Designing a helical minibinder for VPS25

The binder covers a patch of short strands, loops and the edge of a helix on VPS25, a subunit of the ESCRT-II complex, here from Aureobasidium. The design is 67 residues long and meets this surface with two helices. All structures and outcomes here come from computer prediction, and none has been measured.

The target sequence: MSTAEGESRAEWQNKDRTFAWIWWKSATEWAERIAKWVDETGQKGVVLTIYELRESEAVEKQEWVGMDEDMLRRCLEVLVKKGRAQVFGQQDGSGVKFF

The starting binder: SERLRAAIQEMIDDVEVLQRRLEEQNAHIERKVRSGEELERARQDFRRRMAGAELELRELRQELAAA

Backbone model:
């Protein structure tokens, strides 16, 4: 249906439920969920990697597991702008530290 | 100043920790990978991420020397 293309990504992409849900939540909402998990696990001040946040066994049960790397970086930038995280390792910014 | 140099040194320490974590992570991934294509991708990703860390260390050390 051509009328559905601009109104709901979830309906248009029902086979890509994970992509639709990730894209549908704002970067701010995802950032807060990730930051909360880091705080609850006592990992503020710890050097973490992008791999750890996306794919490690520690995040197996978290909603963002397997999140697209570019989307994760957008979420982390929300926190960086607020002074709540730092990404380092230059352009590929593979390290992240939460405050 | 002394406080500026200390802040830069902490950043250097963090990037050095990142390098060690990337090495450990890569060793773990290579032990679990089951295909040559996955292995090659893991090695390329590792090299790229280590190069980024090395570049940041170079820049931070230049900043420390200028402080």
């Amino acid at each position: 249906m051509s009328t559905a293309e601009g109104e709901s990504r979830a309906e248009w992409q029902n086979k890509d439920r994970t992509f639709a849900w990730i894209w549908w939540k704002s970067a701010t909402e995802w950032a807060e969920r990730i930051a909360k998990w880091v705080d609850e696990t006592g990992q503020k001040g710890v050097v973490l990697t992008i791999y750890e946040l996306r794919e490690s066994e520690a995040v197996e049960k978290q909603e963002w597991v397997g999140m697209d790397e570019d989307m994760l970086r957008r979420c982390l930038e929300v926190l960086v702008k607020k002074g709540r995280a730092q990404v380092f390792g230059q352009q590929d910014g593979s390290g992240v530290k939460f405050f | 100043s002394e406080r500026l140099r200390a802040a830069i040194q902490e950043m250097i320490d963090d990037v050095e920790v990142l390098q060690r974590r990337l090495e450990e992570q890569n060793a773990h991934i290579e032990r679990k990978v089951r295909s040559g294509e996955e292995l090659e991708r893991a090695r390329q990703d590792f090299r790229r991420r280590m190069a980024g860390a090395e570049l940041e260390l170079r820049e931070l050390r230049q900043e420390l020397a200028a402080a």

On the binder's first helix, D14, V15, V17 and L18 lie over a greasy patch formed by target V47 and F88. To one side, binder E10 and D14 pair with target K97. To the other, binder R21, Q25 and I29 run along target T49, Y51 and E52. The second helix mainly faces the target loop from G89 to S94. Each step makes one or more swaps in the current lead, the best design so far, and is compared with it.

The first step is R21W+E56P, and the predicted outcome is a large loss. The variant has no reliable placement on the target. Binder R21 normally donates a hydrogen bond to the backbone of target V47 and forms a salt bridge with E52, an arrangement tryptophan cannot reproduce. Proline removes binder E56's hydrogen bonds to the target loop and may kink the second helix. Either swap could be responsible.

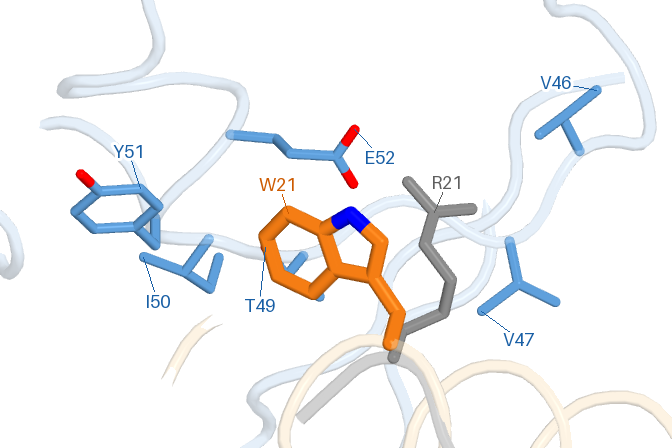
R21W, laid onto the earlier design's pose near target V47, T49 and E52, with the old side chain gray, the new one orange and target residues blue. The close-ups each come from a single predicted structure, whose polar contacts are dashed; only those that persist from model to model count as bonds in the text.

Given D14P+E59W, the binder is predicted to bind far worse. Again its position is uncertain. Binder D14 rests against target V47 and F88 while pairing with K97, and proline both removes the charge and interrupts helical hydrogen bonding. Binder E59 had a hydrogen bond to target Q90, so the cause is ambiguous.

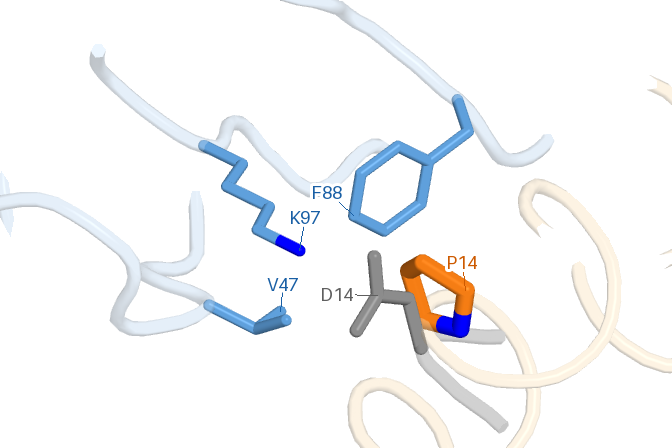
D14P beside target V47, F88 and K97.

With A53W+L55R, predicted binding goes down. Binder A53 only grazes target G89, whereas tryptophan lies against F88 and G89 and hydrogen bonds to the G93 backbone. Meanwhile, arginine gives up binder L55's packing on target Q90, and binder R49 loses its salt bridge to target E69. Added contact at one position need not improve the whole interface.

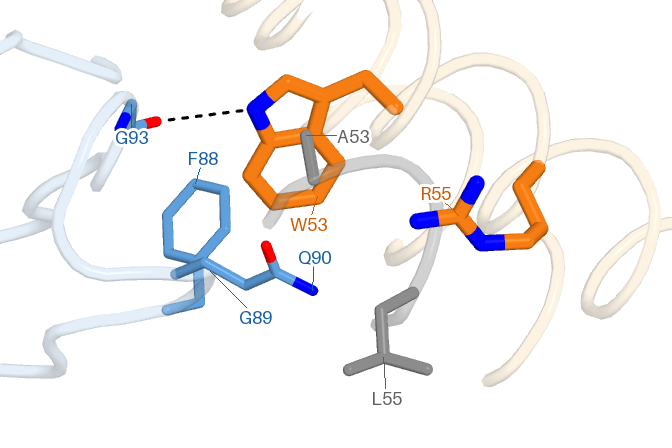
A53W and L55R with target F88, G89, Q90 and G93.

For M11D, the computed result is parity with the current lead. Methionine and aspartate alike just brush target Q86, which suggests this position contributes little. The starting design stays in place.

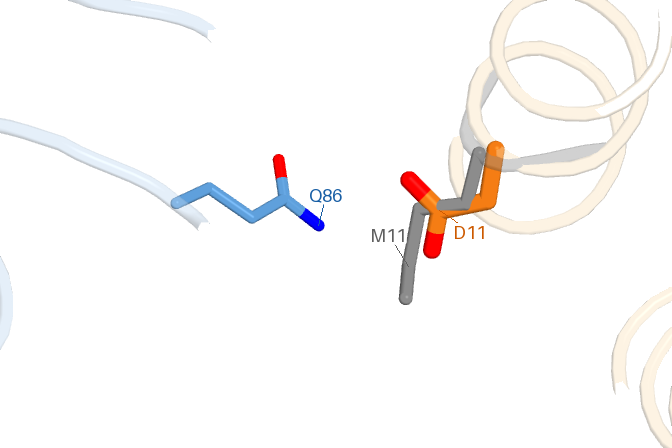
M11D near target Q86.

The L18F+I29L variant is expected to bind more weakly. Phenylalanine keeps binder L18's contacts with target F88, S94 and G95 and also reaches V47 and T49, while L29 still sits on target Y51. On the second helix, however, R48 and L55 stop packing against the target loop. The larger ring may be nudging the binder aside, though the two swaps are not separated.

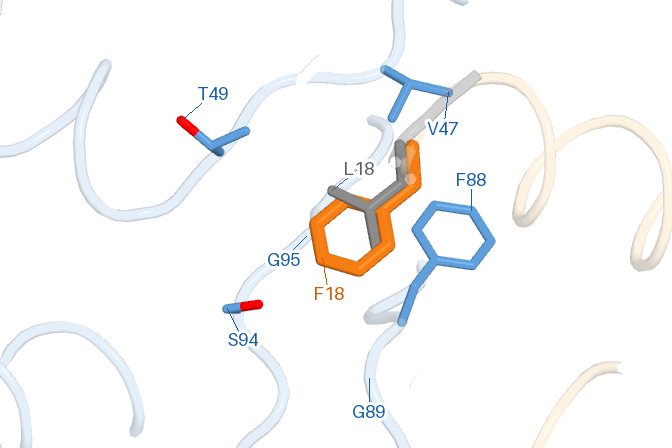
L18F among target V47, T49, F88, S94 and G95.

The outcome of R21Y is a large predicted loss. No convincing complex forms, and this time position 21 alone is responsible. Tyrosine can donate a hydrogen bond, but it has no positive charge to offer target E52.

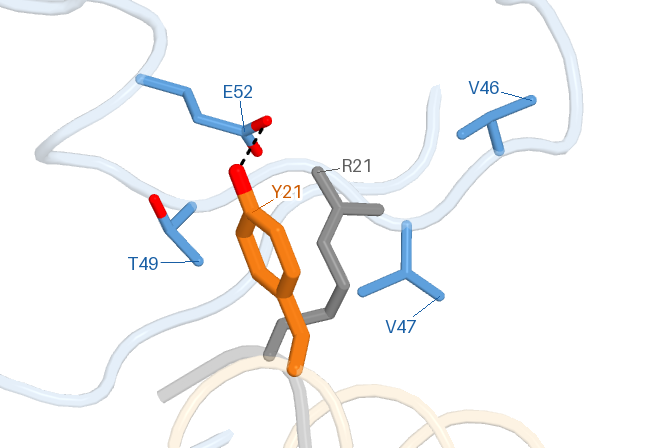
R21Y near target V46, V47, T49 and E52.

If the binder is given R21Q, it is expected to bind much worse. The model cannot place it with confidence. Glutamine is polar and flexible but shorter than arginine and neutral, so hydrogen bonding ability alone appears insufficient.

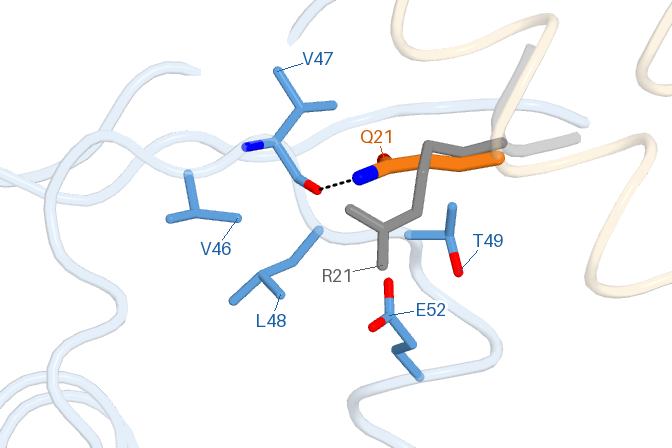
R21Q near target V47, L48, T49 and E52.

With R21L, expected binding drops sharply. The pose is again unresolved. Leucine might suit the side chain of target V47, but it can engage neither that residue's backbone oxygen nor the charge on E52. Together, the swaps at 21 suggest a need for arginine's long reach and charged, hydrogen-donating tip.

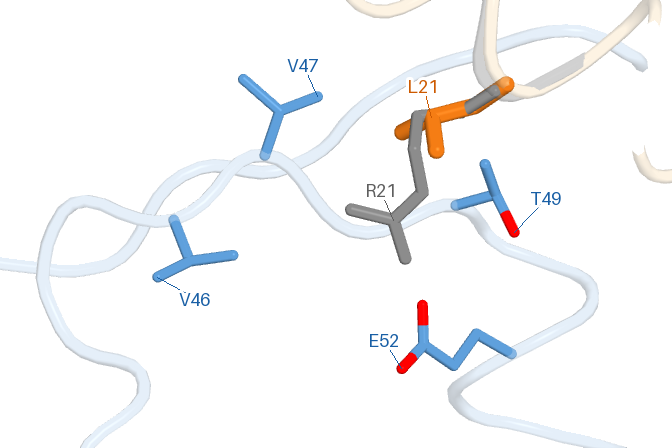
R21L near target V46, V47, T49 and E52.

For D14E+V15W, the modelled result is a large loss against the current lead. There is no dependable pose to inspect. Glutamate keeps the charge facing target K97 but extends it by a carbon, and tryptophan puts a bulky ring where binder V15 meets target F88. Crowding is plausible, from either swap.

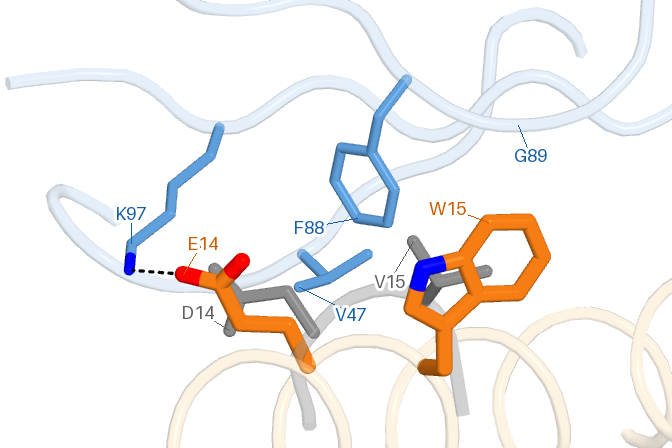
D14E and V15W with target V47, F88, G89 and K97.

The E10K variant is predicted to show weaker binding. Binder E10's salt bridge to target K97 gives way to two positive charges close together, and binder D14 slips off target V47. Repulsion is the natural reading.

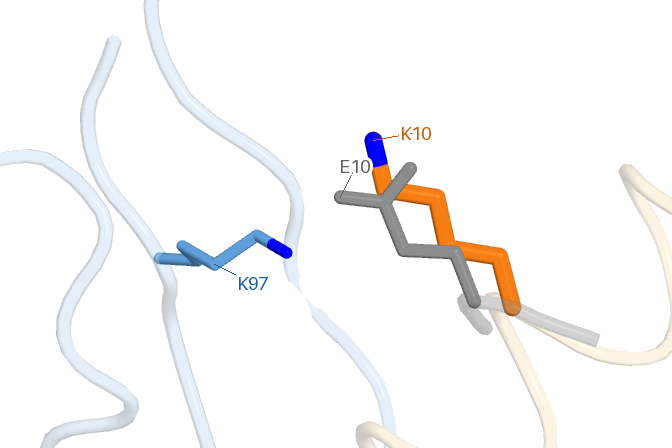
E10K beside target K97.

The predicted outcome of L18D is a large loss. The binder no longer settles convincingly on the target. Its L18 covers target F88, S94 and G95, and aspartate there would remove hydrophobic packing and probably bury a charge without a partner.

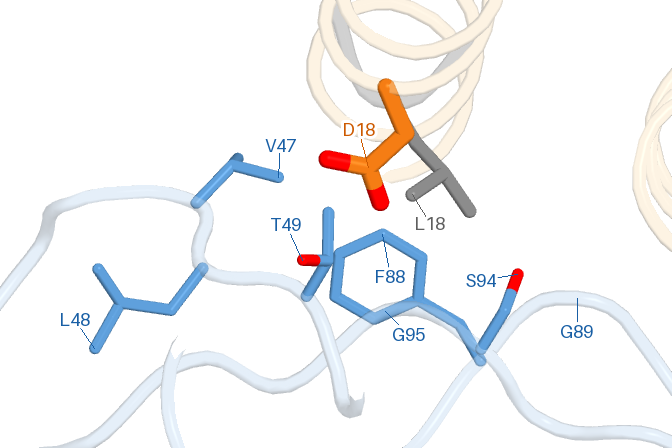
L18D, laid onto the earlier design's pose among target V47, F88, S94 and G95.

Given R49M, the binder is predicted to bind better. Binder R49 forms a salt bridge with target E69 but also sits near the positive R73. Methionine drops both interactions and keeps the packing on target S94. Relief from repulsion may outweigh the lost bridge, or a nonpolar chain may simply sit here more easily. R49M is carried forward in the current lead.

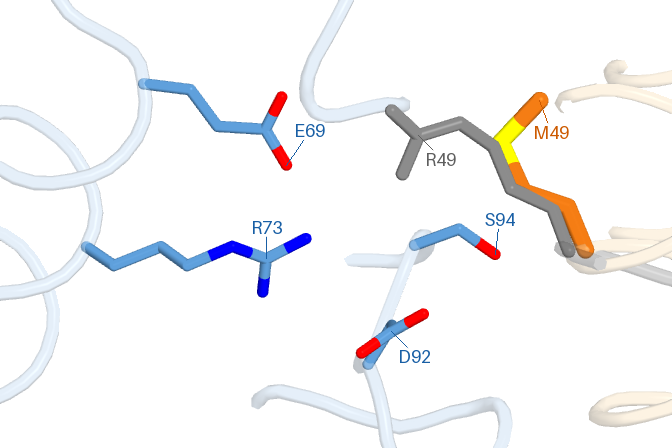
R49M with target E69, R73, D92 and S94.

With Q25N+E56N, predicted binding goes up. The shorter N25 keeps glutamine's hydrogen bond to target T49 and its packing on Y51, and now also packs against and hydrogen bonds to E52. Binder N56 keeps the hydrogen bond to the target G89 backbone and rests on G89 instead of Q90. Nearby, binder R21 gains packing on target V47, while R48 lets go of target D92. The shorter amides may fit more closely, but neither can be credited alone. Both join R49M in the current lead.

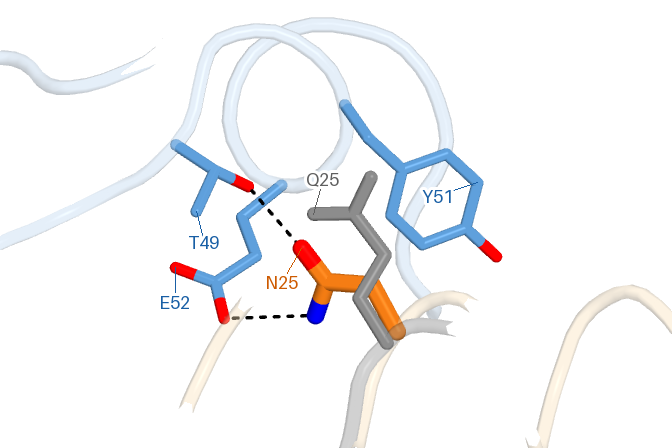
Q25N with target T49, Y51 and E52.

For D14P+V17M, the computed result falls far below the current lead. M17 still packs on target V47, but P14 retains only its contact with F88. Target K97 loses its salt bridges to both binder D14 and E10. Proline is the likelier culprit, since it also appears in an earlier large loss, although it is never tried alone.

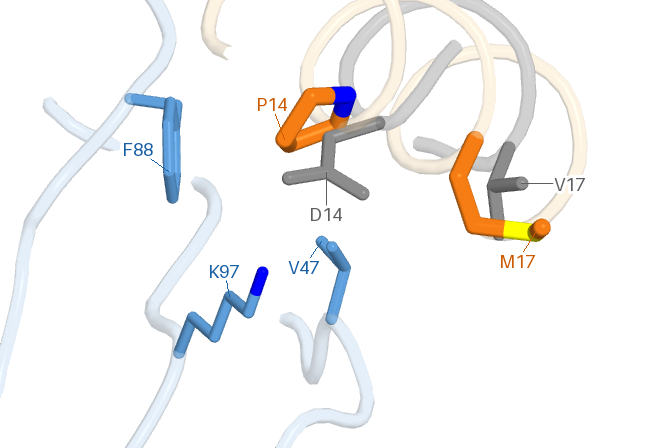
D14P and V17M with target V47, F88 and K97.

The V15I variant is expected to bind less well. Isoleucine packs on target F88 just as valine does, so the contacts do not explain the decline. There may be little room for the extra carbon.

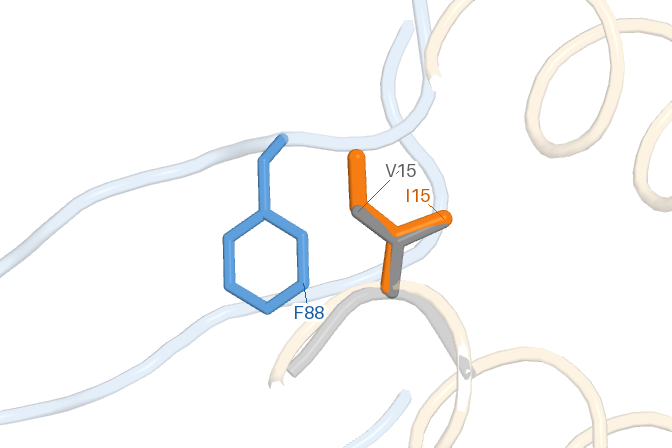
V15I against target F88.

The outcome of E10G+R21P is a large predicted loss. No trustworthy pose emerges. The swaps remove the binder's pairings with target K97 and E52, and both glycine and proline tend to destabilize helices. Judging by the single swaps at 21, losing the arginine could be enough.

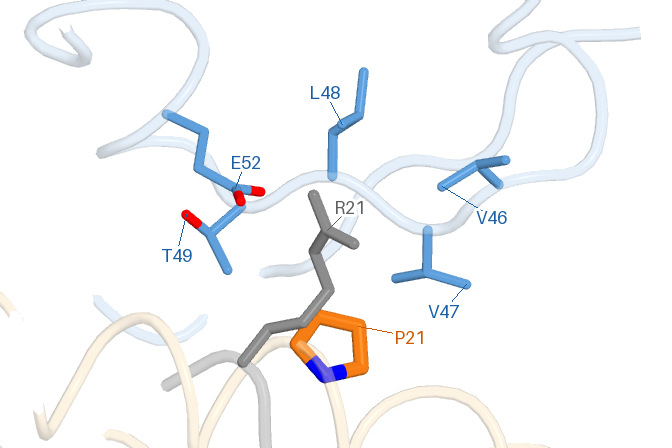
R21P near target V47, L48, T49 and E52.

If the binder is given E10Q+V17I, it is predicted to bind about the same. Q10 makes only glancing contact with target K97, and I17 packs on target V47 as valine did. The salt bridge from position 10 may be dispensable while binder D14 remains, unless isoleucine is compensating. Neither swap is kept.

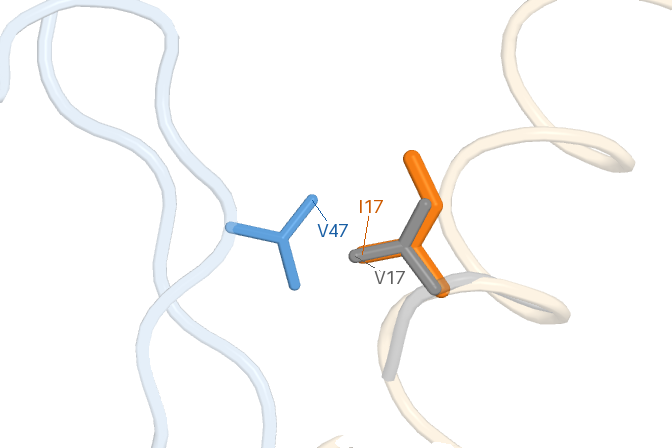
V17I against target V47.

With R48K+A53V, expected binding goes down. Binder R48 has no stable target contact by now, and lysine merely skims target Q90. Binder A53, however, now makes a backbone hydrogen bond with target G89, which disappears with valine. Binder N56 also leaves G89, and M49 leaves S94. A branched side chain at 53 may hold the helix away from the loop, though lysine could contribute.

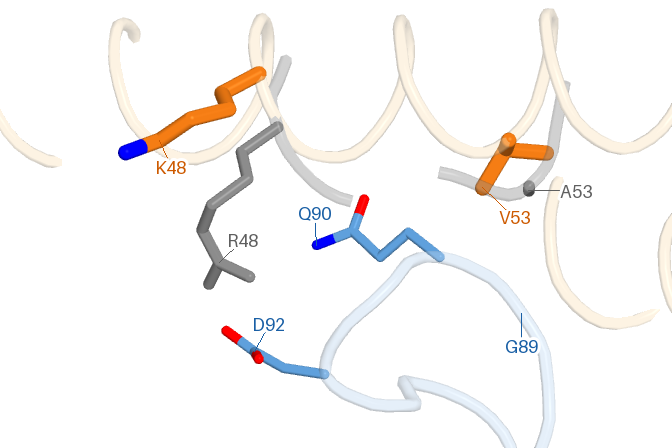
A53V and R48K near target G89, Q90 and D92.

For V15A, the modelled result is a loss relative to the current lead. Alanine scarcely reaches target F88, and binder N56 loses its hydrogen bond to target G89. Since isoleucine also fares worse, this spot appears sized for valine.

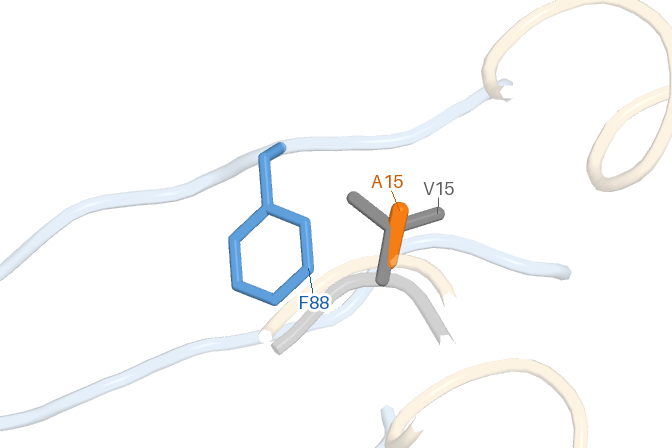
V15A beside target F88.

The best design overall carries Q25N+R49M+E56N. It has a confidently modelled interface and is predicted to bind far better than the starting design.

Its sequence: SERLRAAIQEMIDDVEVLQRRLEENNAHIERKVRSGEELERARQDFRRMMAGAELNLRELRQELAAA

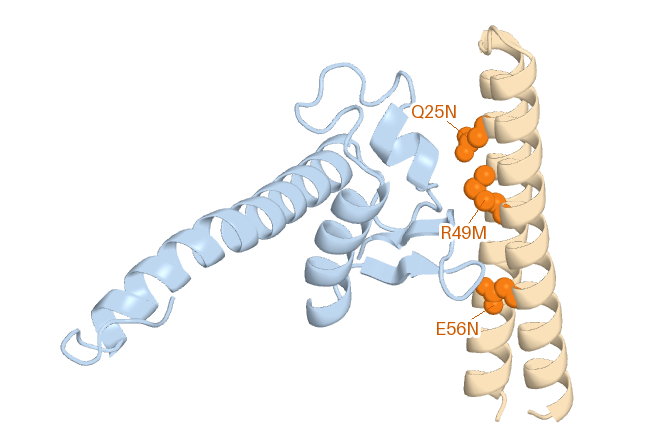
The final complex, with the target pale blue, the binder pale orange and the side chains that differ from the start shown as orange spheres.

The predictions favor a binder that covers target V47 and F88 with modestly sized hydrophobic side chains: valine at 15, leucine at 18, and valine or perhaps isoleucine at 17. Polar residues frame this patch. Arginine at 21, bridging the target V47 backbone and E52, is the clearest requirement, since every replacement tried alone brings a large predicted loss. Aspartate at 14 pairs with target K97, while position 10 appears to accept an acidic or neutral polar residue. Position 11 seems to matter little.

Farther along, the predictions favor asparagines at 25 and 56, tested only as a pair, meeting target T49, Y51 and E52 at one site and the G89 backbone at the other. Isoleucine at 29 rests on target Y51, uncharged methionine at 49 suits target S94, and alanine at 53 probably lets the second helix lie close to G89. The predictions argue against a positive charge at 10 or 49, near target K97 and R73, an acid at 18, a larger or smaller side chain at 15, and prolines in the interface helices. Bulky aromatics also appear only in designs predicted to bind worse, even when they add contacts.